Mutating a minibinder against a bacterial DUF4258 domain-containing protein

The starting design is a helical minibinder of 75 residues, set against a bacterial DUF4258 domain-containing protein. Every structure and outcome here is computed, and none is measured in an experiment.

Target: MKTTKYFKATRIRPDRKIIKDEWIQYVVQHPEREQIQTDGRIKRWARIEEMEGRYLRVILLADGETIHNVFFDRGFKP

Starting design: GEKERNEATLERFVKEASSPEEREFFRLTLLFMKNPKAMTPRSIRRFRYLFEKVGGREIDEEAFREAMRFLREYQ

The binder's Phe13, Phe25 and Phe26 gather around a target helix bearing Lys5, Tyr6 and Ala9, while its Phe70 rests near target Ile12. The backbone of binder Val54 and Gly55 hydrogen-bonds to target His68 and Asn69, and several binder glutamates pair with basic target residues. Each trial mutates the incumbent, the best design so far.

1. Q: Binder Ala63, in helix 4, grazes target Arg13 and Arg16. Any predicted binding penalty from alanine 63 to aspartate? A: None; it's a predicted bonus, and the mutation is kept. Asp63 forms salt bridges with both arginines, makes a backbone hydrogen bond with target Arg13 and meets target Phe71. The paired charges probably outweigh the nearness of target Asp15 and a lost bridge from binder Glu58 to target Arg57.

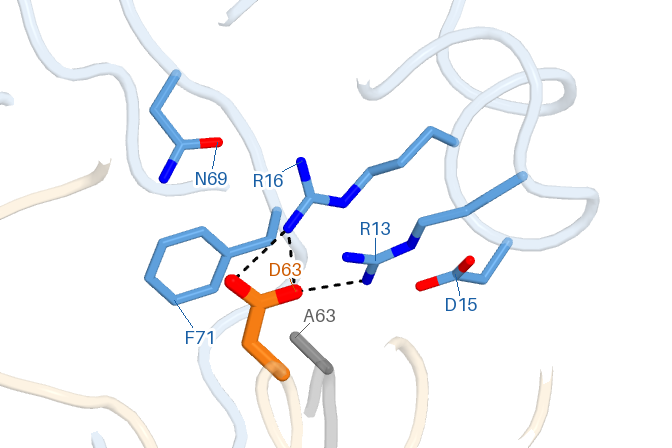
Alanine 63 to aspartate, with the old side chain gray, the new one orange, and target Arg13, Asp15, Arg16 and Phe71 blue. Throughout, dashed lines are the polar contacts of just the one model drawn; the description keeps to bonds found in a majority of the models.

2. Q: Binder Phe26, in helix 2, lies against target Lys5, Tyr6 and Ala9. Is the phenylalanine 26 to aspartate variant predicted to bind less or more avidly than the incumbent? A: Far less avidly, by prediction. The binder can no longer be placed reliably, probably because a small, charged group cannot replace a ring in this nonpolar cluster.

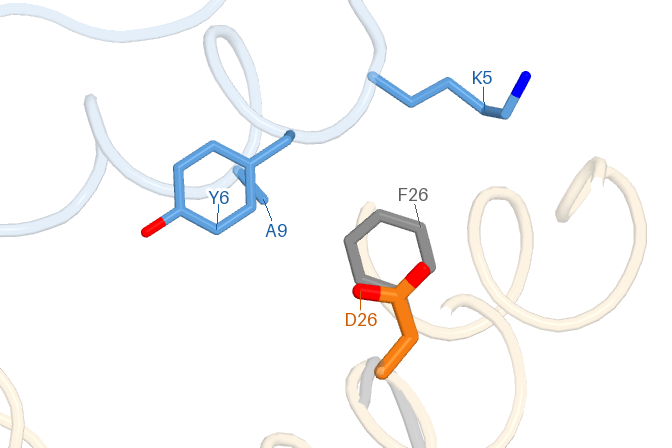
Phenylalanine 26 to aspartate, overlaid on the earlier pose beside target Lys5, Tyr6 and Ala9.

3. Q: Binder Phe70, in helix 4, covers target Ile12, Arg13 and Pro14. Evaluate phenylalanine 70 to methionine: better predicted binder, worse, or equivalent? A: A worse predicted binder. Of those three, Met70 holds only Arg13, and some polar contacts vanish elsewhere. A flexible chain seems to cover this patch less well than a broad ring.

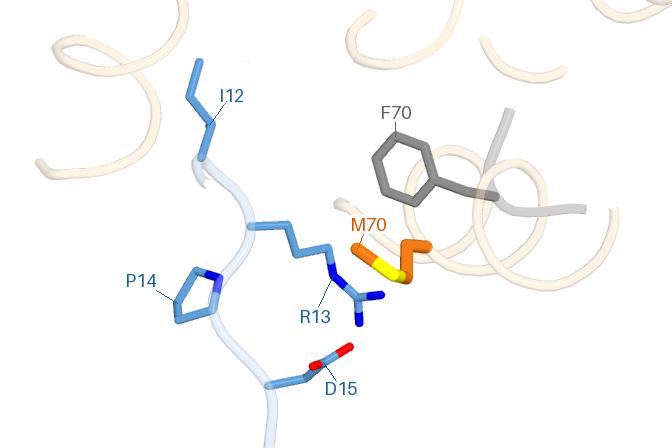
Phenylalanine 70 to methionine, with target Ile12, Arg13 and Pro14.

4. Q: Binder Leu10, in helix 1, leans on target Ile12. Might leucine 10 to phenylalanine weaken predicted binding? A: Not weaker, just about equivalent in the prediction, so the incumbent stays. Phe10 also reaches target Ala9, but leucine apparently supplies enough nonpolar surface already.

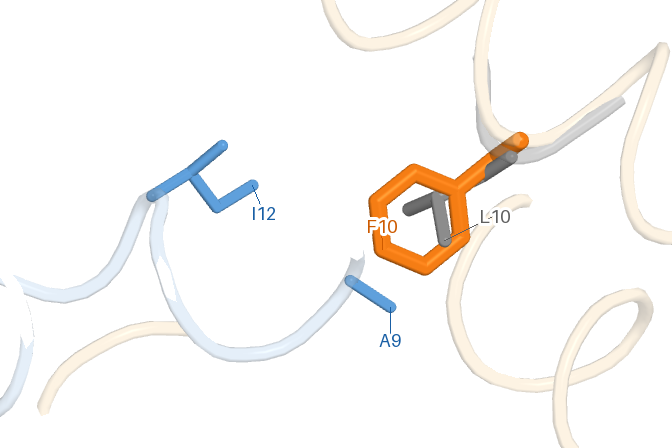
Leucine 10 to phenylalanine, with target Ala9 and Ile12.

5. Q: Binder Glu62, in helix 4, lies along target Arg74 in a salt bridge. Does glutamate 62 to glutamine give better predicted affinity than the incumbent has? A: No, about equal predicted affinity, and Glu62 stays. Gln62 still rests on that arginine and hydrogen-bonds to it, which may make up for the missing charge.

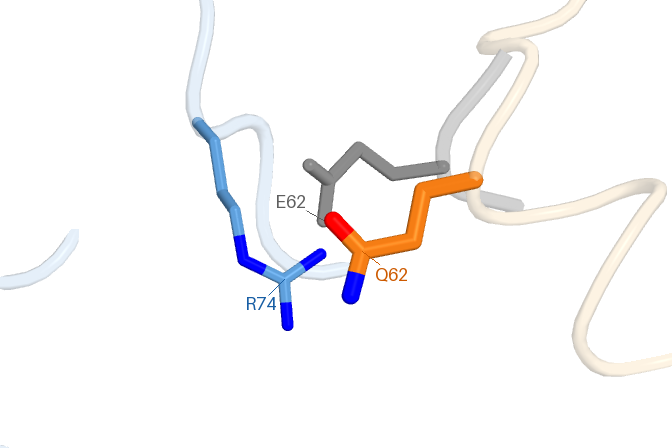
Glutamate 62 to glutamine, beside target Arg74.

6. Q: Binder Gly56, in the loop after helix 3, brushes target Arg41. Does glycine 56 to isoleucine push computed affinity up or down? A: Down. Ile56 gains a backbone hydrogen bond with target Gln37 and meets target Asn69 and Phe71, while contacts with target Lys5 and Thr38 drop away elsewhere. A branched residue may distort a turn that suits flexible glycine.

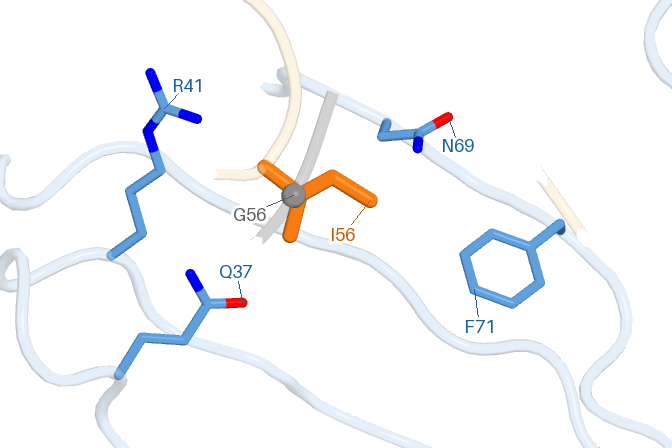
Glycine 56 to isoleucine, with target Gln37, Arg41, Asn69 and Phe71.

7. Q: Binder Gly55 ends helix 3 with a backbone hydrogen bond to target Asn69. Any predicted binding penalty from glycine 55 to leucine? A: Yes, a predicted penalty. Leu55 presses on target Tyr6 and Asn69, and its backbone bonds to target Arg41 instead. Despite new contacts elsewhere, binder Phe26 loses target Tyr6, suggesting that the added bulk disturbs the aromatic cluster.

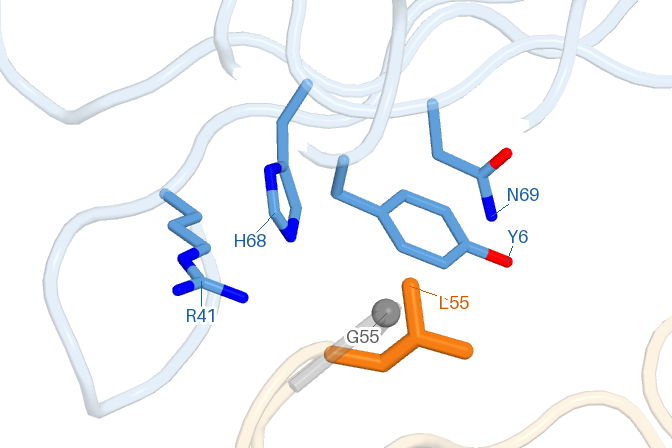
Glycine 55 to leucine, with target Tyr6, Arg41, His68 and Asn69.

8. Q: Binder Glu22, in helix 2, only skims target Lys5. Should we expect the glutamate 22 to arginine variant to bind less or more avidly? A: Far less avidly, the prediction says. No dependable bound arrangement emerges. Reversing the charge near that lysine may turn attraction into repulsion.

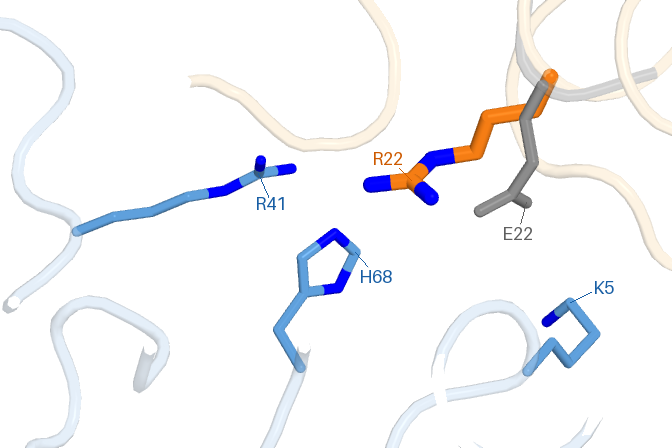
Glutamate 22 to arginine, overlaid on the earlier pose beside target Lys5, Arg41 and His68.

9. Q: Binder Phe51, in helix 3, lightly contacts target Tyr6 and Arg13. Evaluate phenylalanine 51 to proline: better predicted binder, worse, or equivalent? A: A far worse predicted binder. Pro51 does sit against target Tyr6, but binder Val54 loses a backbone hydrogen bond to target Arg41. Proline lacks the amide hydrogen a helix needs, so the damage is probably to the binder's own fold.

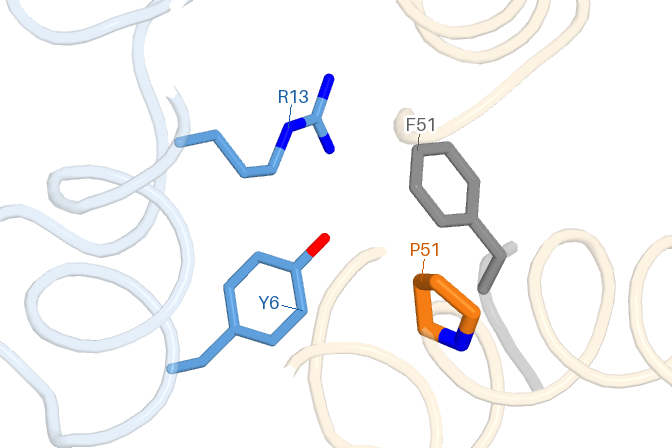
Phenylalanine 51 to proline, with target Tyr6 and Arg13.

10. Q: Binder Asp60, in the loop before helix 4, touches target Phe71 and lies near target Asp73. Might aspartate 60 to arginine weaken predicted binding? A: Not weaker; it is predicted to be stronger, in fact, and this becomes the incumbent. Arg60 merely grazes target Gly75, while binder Arg57 settles onto target Ile59 and Phe71. That packing and relief from acid-to-acid repulsion may outweigh the polar contacts lost elsewhere.

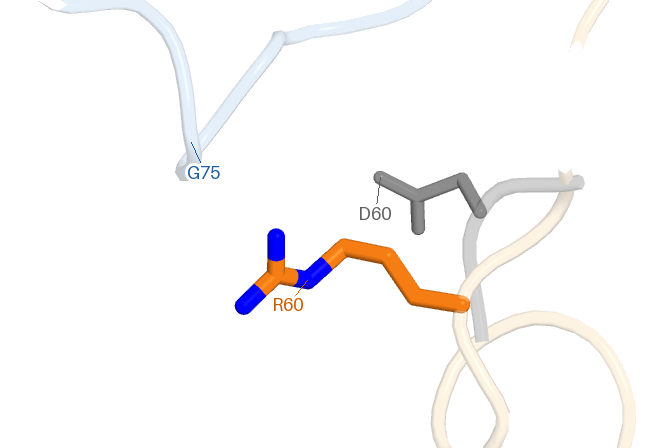
Aspartate 60 to arginine near target Gly75, with the old binder overlaid on the new pose.

11. Q: Binder Glu22 now has faint contact with target Lys5 and Tyr6. Does glutamate 22 to isoleucine give better predicted affinity than the incumbent has? A: No, far poorer predicted affinity. The binder's placement becomes uncertain. Since neutral and positive replacements both fare badly, the acid itself probably matters, perhaps through longer-range attraction to target Lys5.

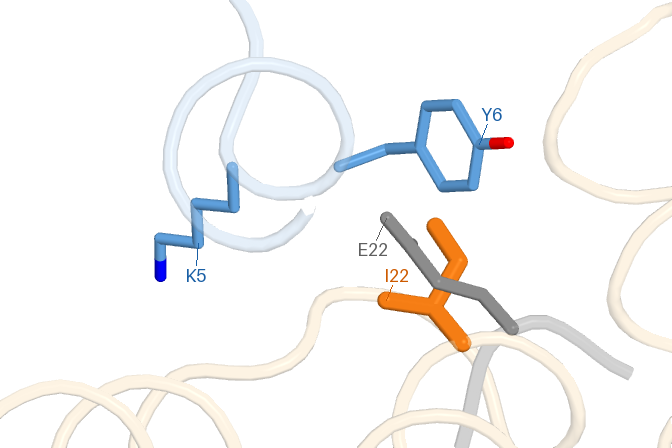
Glutamate 22 to isoleucine, with target Lys5 and Tyr6.

12. Q: Binder Ser18, in the loop between helices 1 and 2, makes no lasting contact with the target. Does serine 18 to aspartate push computed affinity up or down? A: Up, and the mutation is carried forward. Asp18 forms a salt bridge with target Lys5, plausibly securing the charged tip of a side chain already flanked by binder phenylalanines.

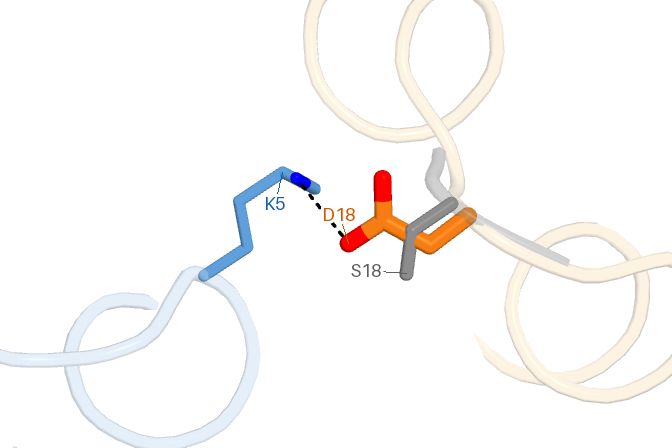
Serine 18 to aspartate, beside target Lys5.

13. Q: The binder's loop residue Arg57 rests on target Ile59 and Phe71, near the like charge of target Arg16. Any predicted binding penalty from arginine 57 to glutamate? A: Yes, a predicted penalty. Glu57 keeps the packing and pairs with the target's own Arg57, while binder Glu66 loses its bridge to target Arg74. This exchange does not clearly explain the decline.

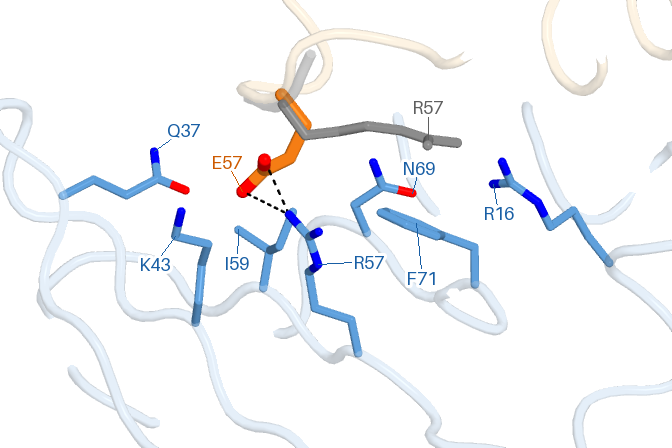
Binder arginine 57 to glutamate, with target Arg16, Arg57, Ile59 and Phe71.

14. Q: Binder Arg57 thus remains on target Ile59 and Phe71. Is the arginine 57 to alanine variant predicted to bind less or more avidly? A: Less avidly, as modelled. Ala57 scarcely reaches target Gln37, and binder Asp63 and Glu66 lose bridges to target Arg74. A methyl group is probably too short to preserve the packing.

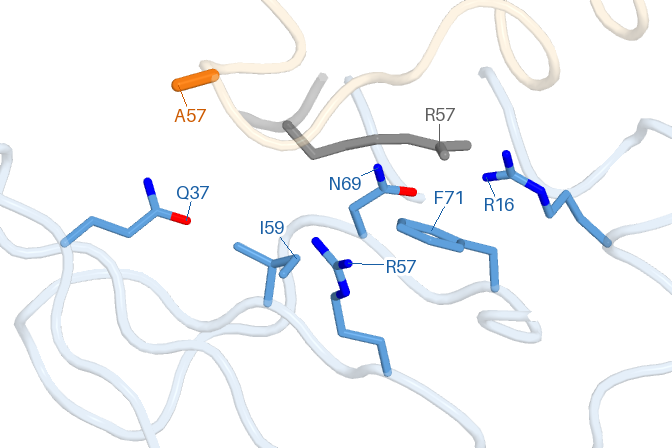
Binder arginine 57 to alanine, with target Gln37, Ile59 and Phe71.

15. Q: Binder Arg60 just brushes target Arg74 and Gly75. Evaluate arginine 60 to aspartate: better predicted binder, worse, or equivalent? A: A better predicted binder, and the new incumbent, undoing trial 10. Asp60 now forms a salt bridge with target Arg74, while binder Glu58 and Asp63 regain bridges to target Arg57 and Arg13, respectively. This network probably accounts for the gain. Binder Asp18 is the only other difference since trial 10, though the contacts do not show why it would reverse the preference.

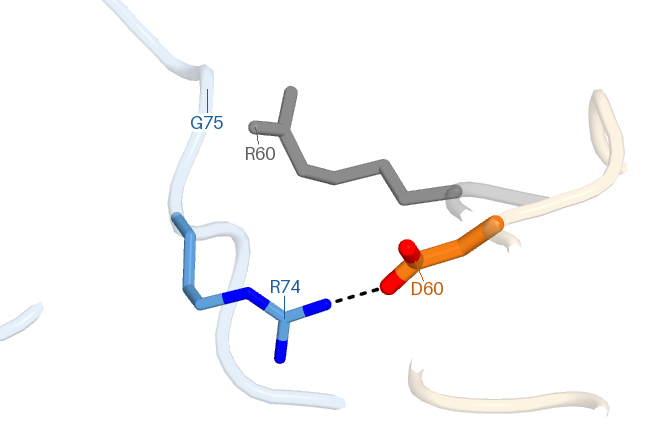
Arginine 60 to aspartate, with target Arg74 and Gly75.

16. Q: Binder Ala67, in helix 4, hardly reaches target Arg13. Might alanine 67 to lysine weaken predicted binding? A: Not weaker, just roughly equivalent as computed, and Ala67 stays. Lys67 lies along that arginine, where added packing and charge repulsion may cancel.

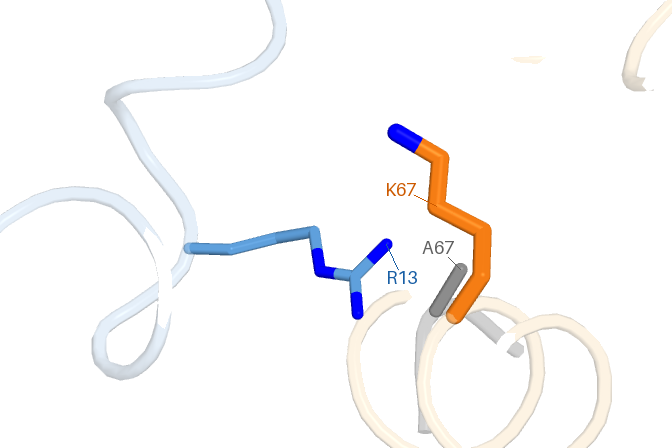
Alanine 67 to lysine, beside target Arg13.

17. Q: Binder Arg57 now leans on target Phe71, near target Arg16 and Arg57. Does arginine 57 to isoleucine give better predicted affinity than the incumbent has? A: No, far poorer predicted affinity. Ile57 meets target Gln37 and Asp39 instead. Leaving target Phe71 may contribute, but glutamate keeps that contact and also falls behind, so packing alone cannot explain the preference for arginine.

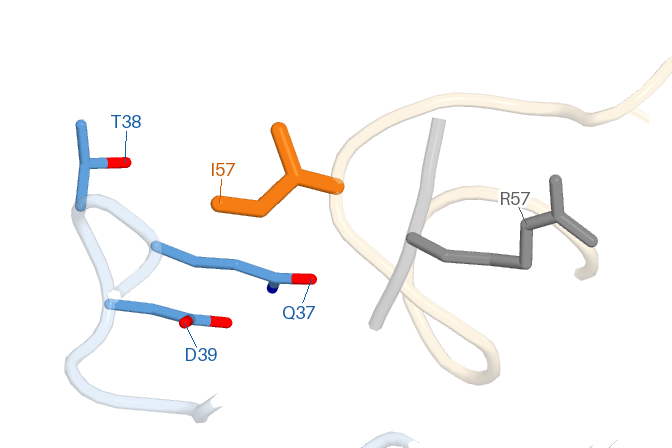
Binder arginine 57 to isoleucine near target Gln37, Thr38 and Asp39, with the old binder overlaid on the new pose.

The best design overall comes from trial 15 and is predicted to bind far better than the start. It carries serine 18 to aspartate and alanine 63 to aspartate.

Final design: GEKERNEATLERFVKEADSPEEREFFRLTLLFMKNPKAMTPRSIRRFRYLFEKVGGREIDEEDFREAMRFLREYQ

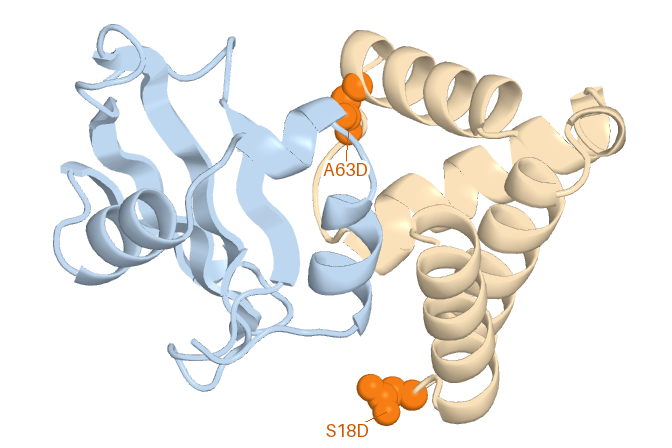
The final complex, with the target pale blue, the binder pale orange, and the side chains that differ from the start as orange spheres.

Against this target, the predictions favor aromatic packing surrounded by well-placed acids. Binder Phe13, Phe25, Phe26 and Phe70 cover the target from Lys5 to Pro14, and replacing the ring at 26 or 70 is costly. Acids suit binder position 18, facing target Lys5, and position 63, facing target Arg13 and Arg16. With both present, binder position 60 favors aspartate, facing target Arg74. Binder positions 10, 62 and 67 tolerate the replacements tried.

The predictions also favor keeping the binder's Gly55, Gly56, Glu22 and Arg57, although Glu22 makes little contact and Arg57 sits among like charges. They argue against bulk at those glycines, proline within helix 3, and the assumption that an added contact always improves a design.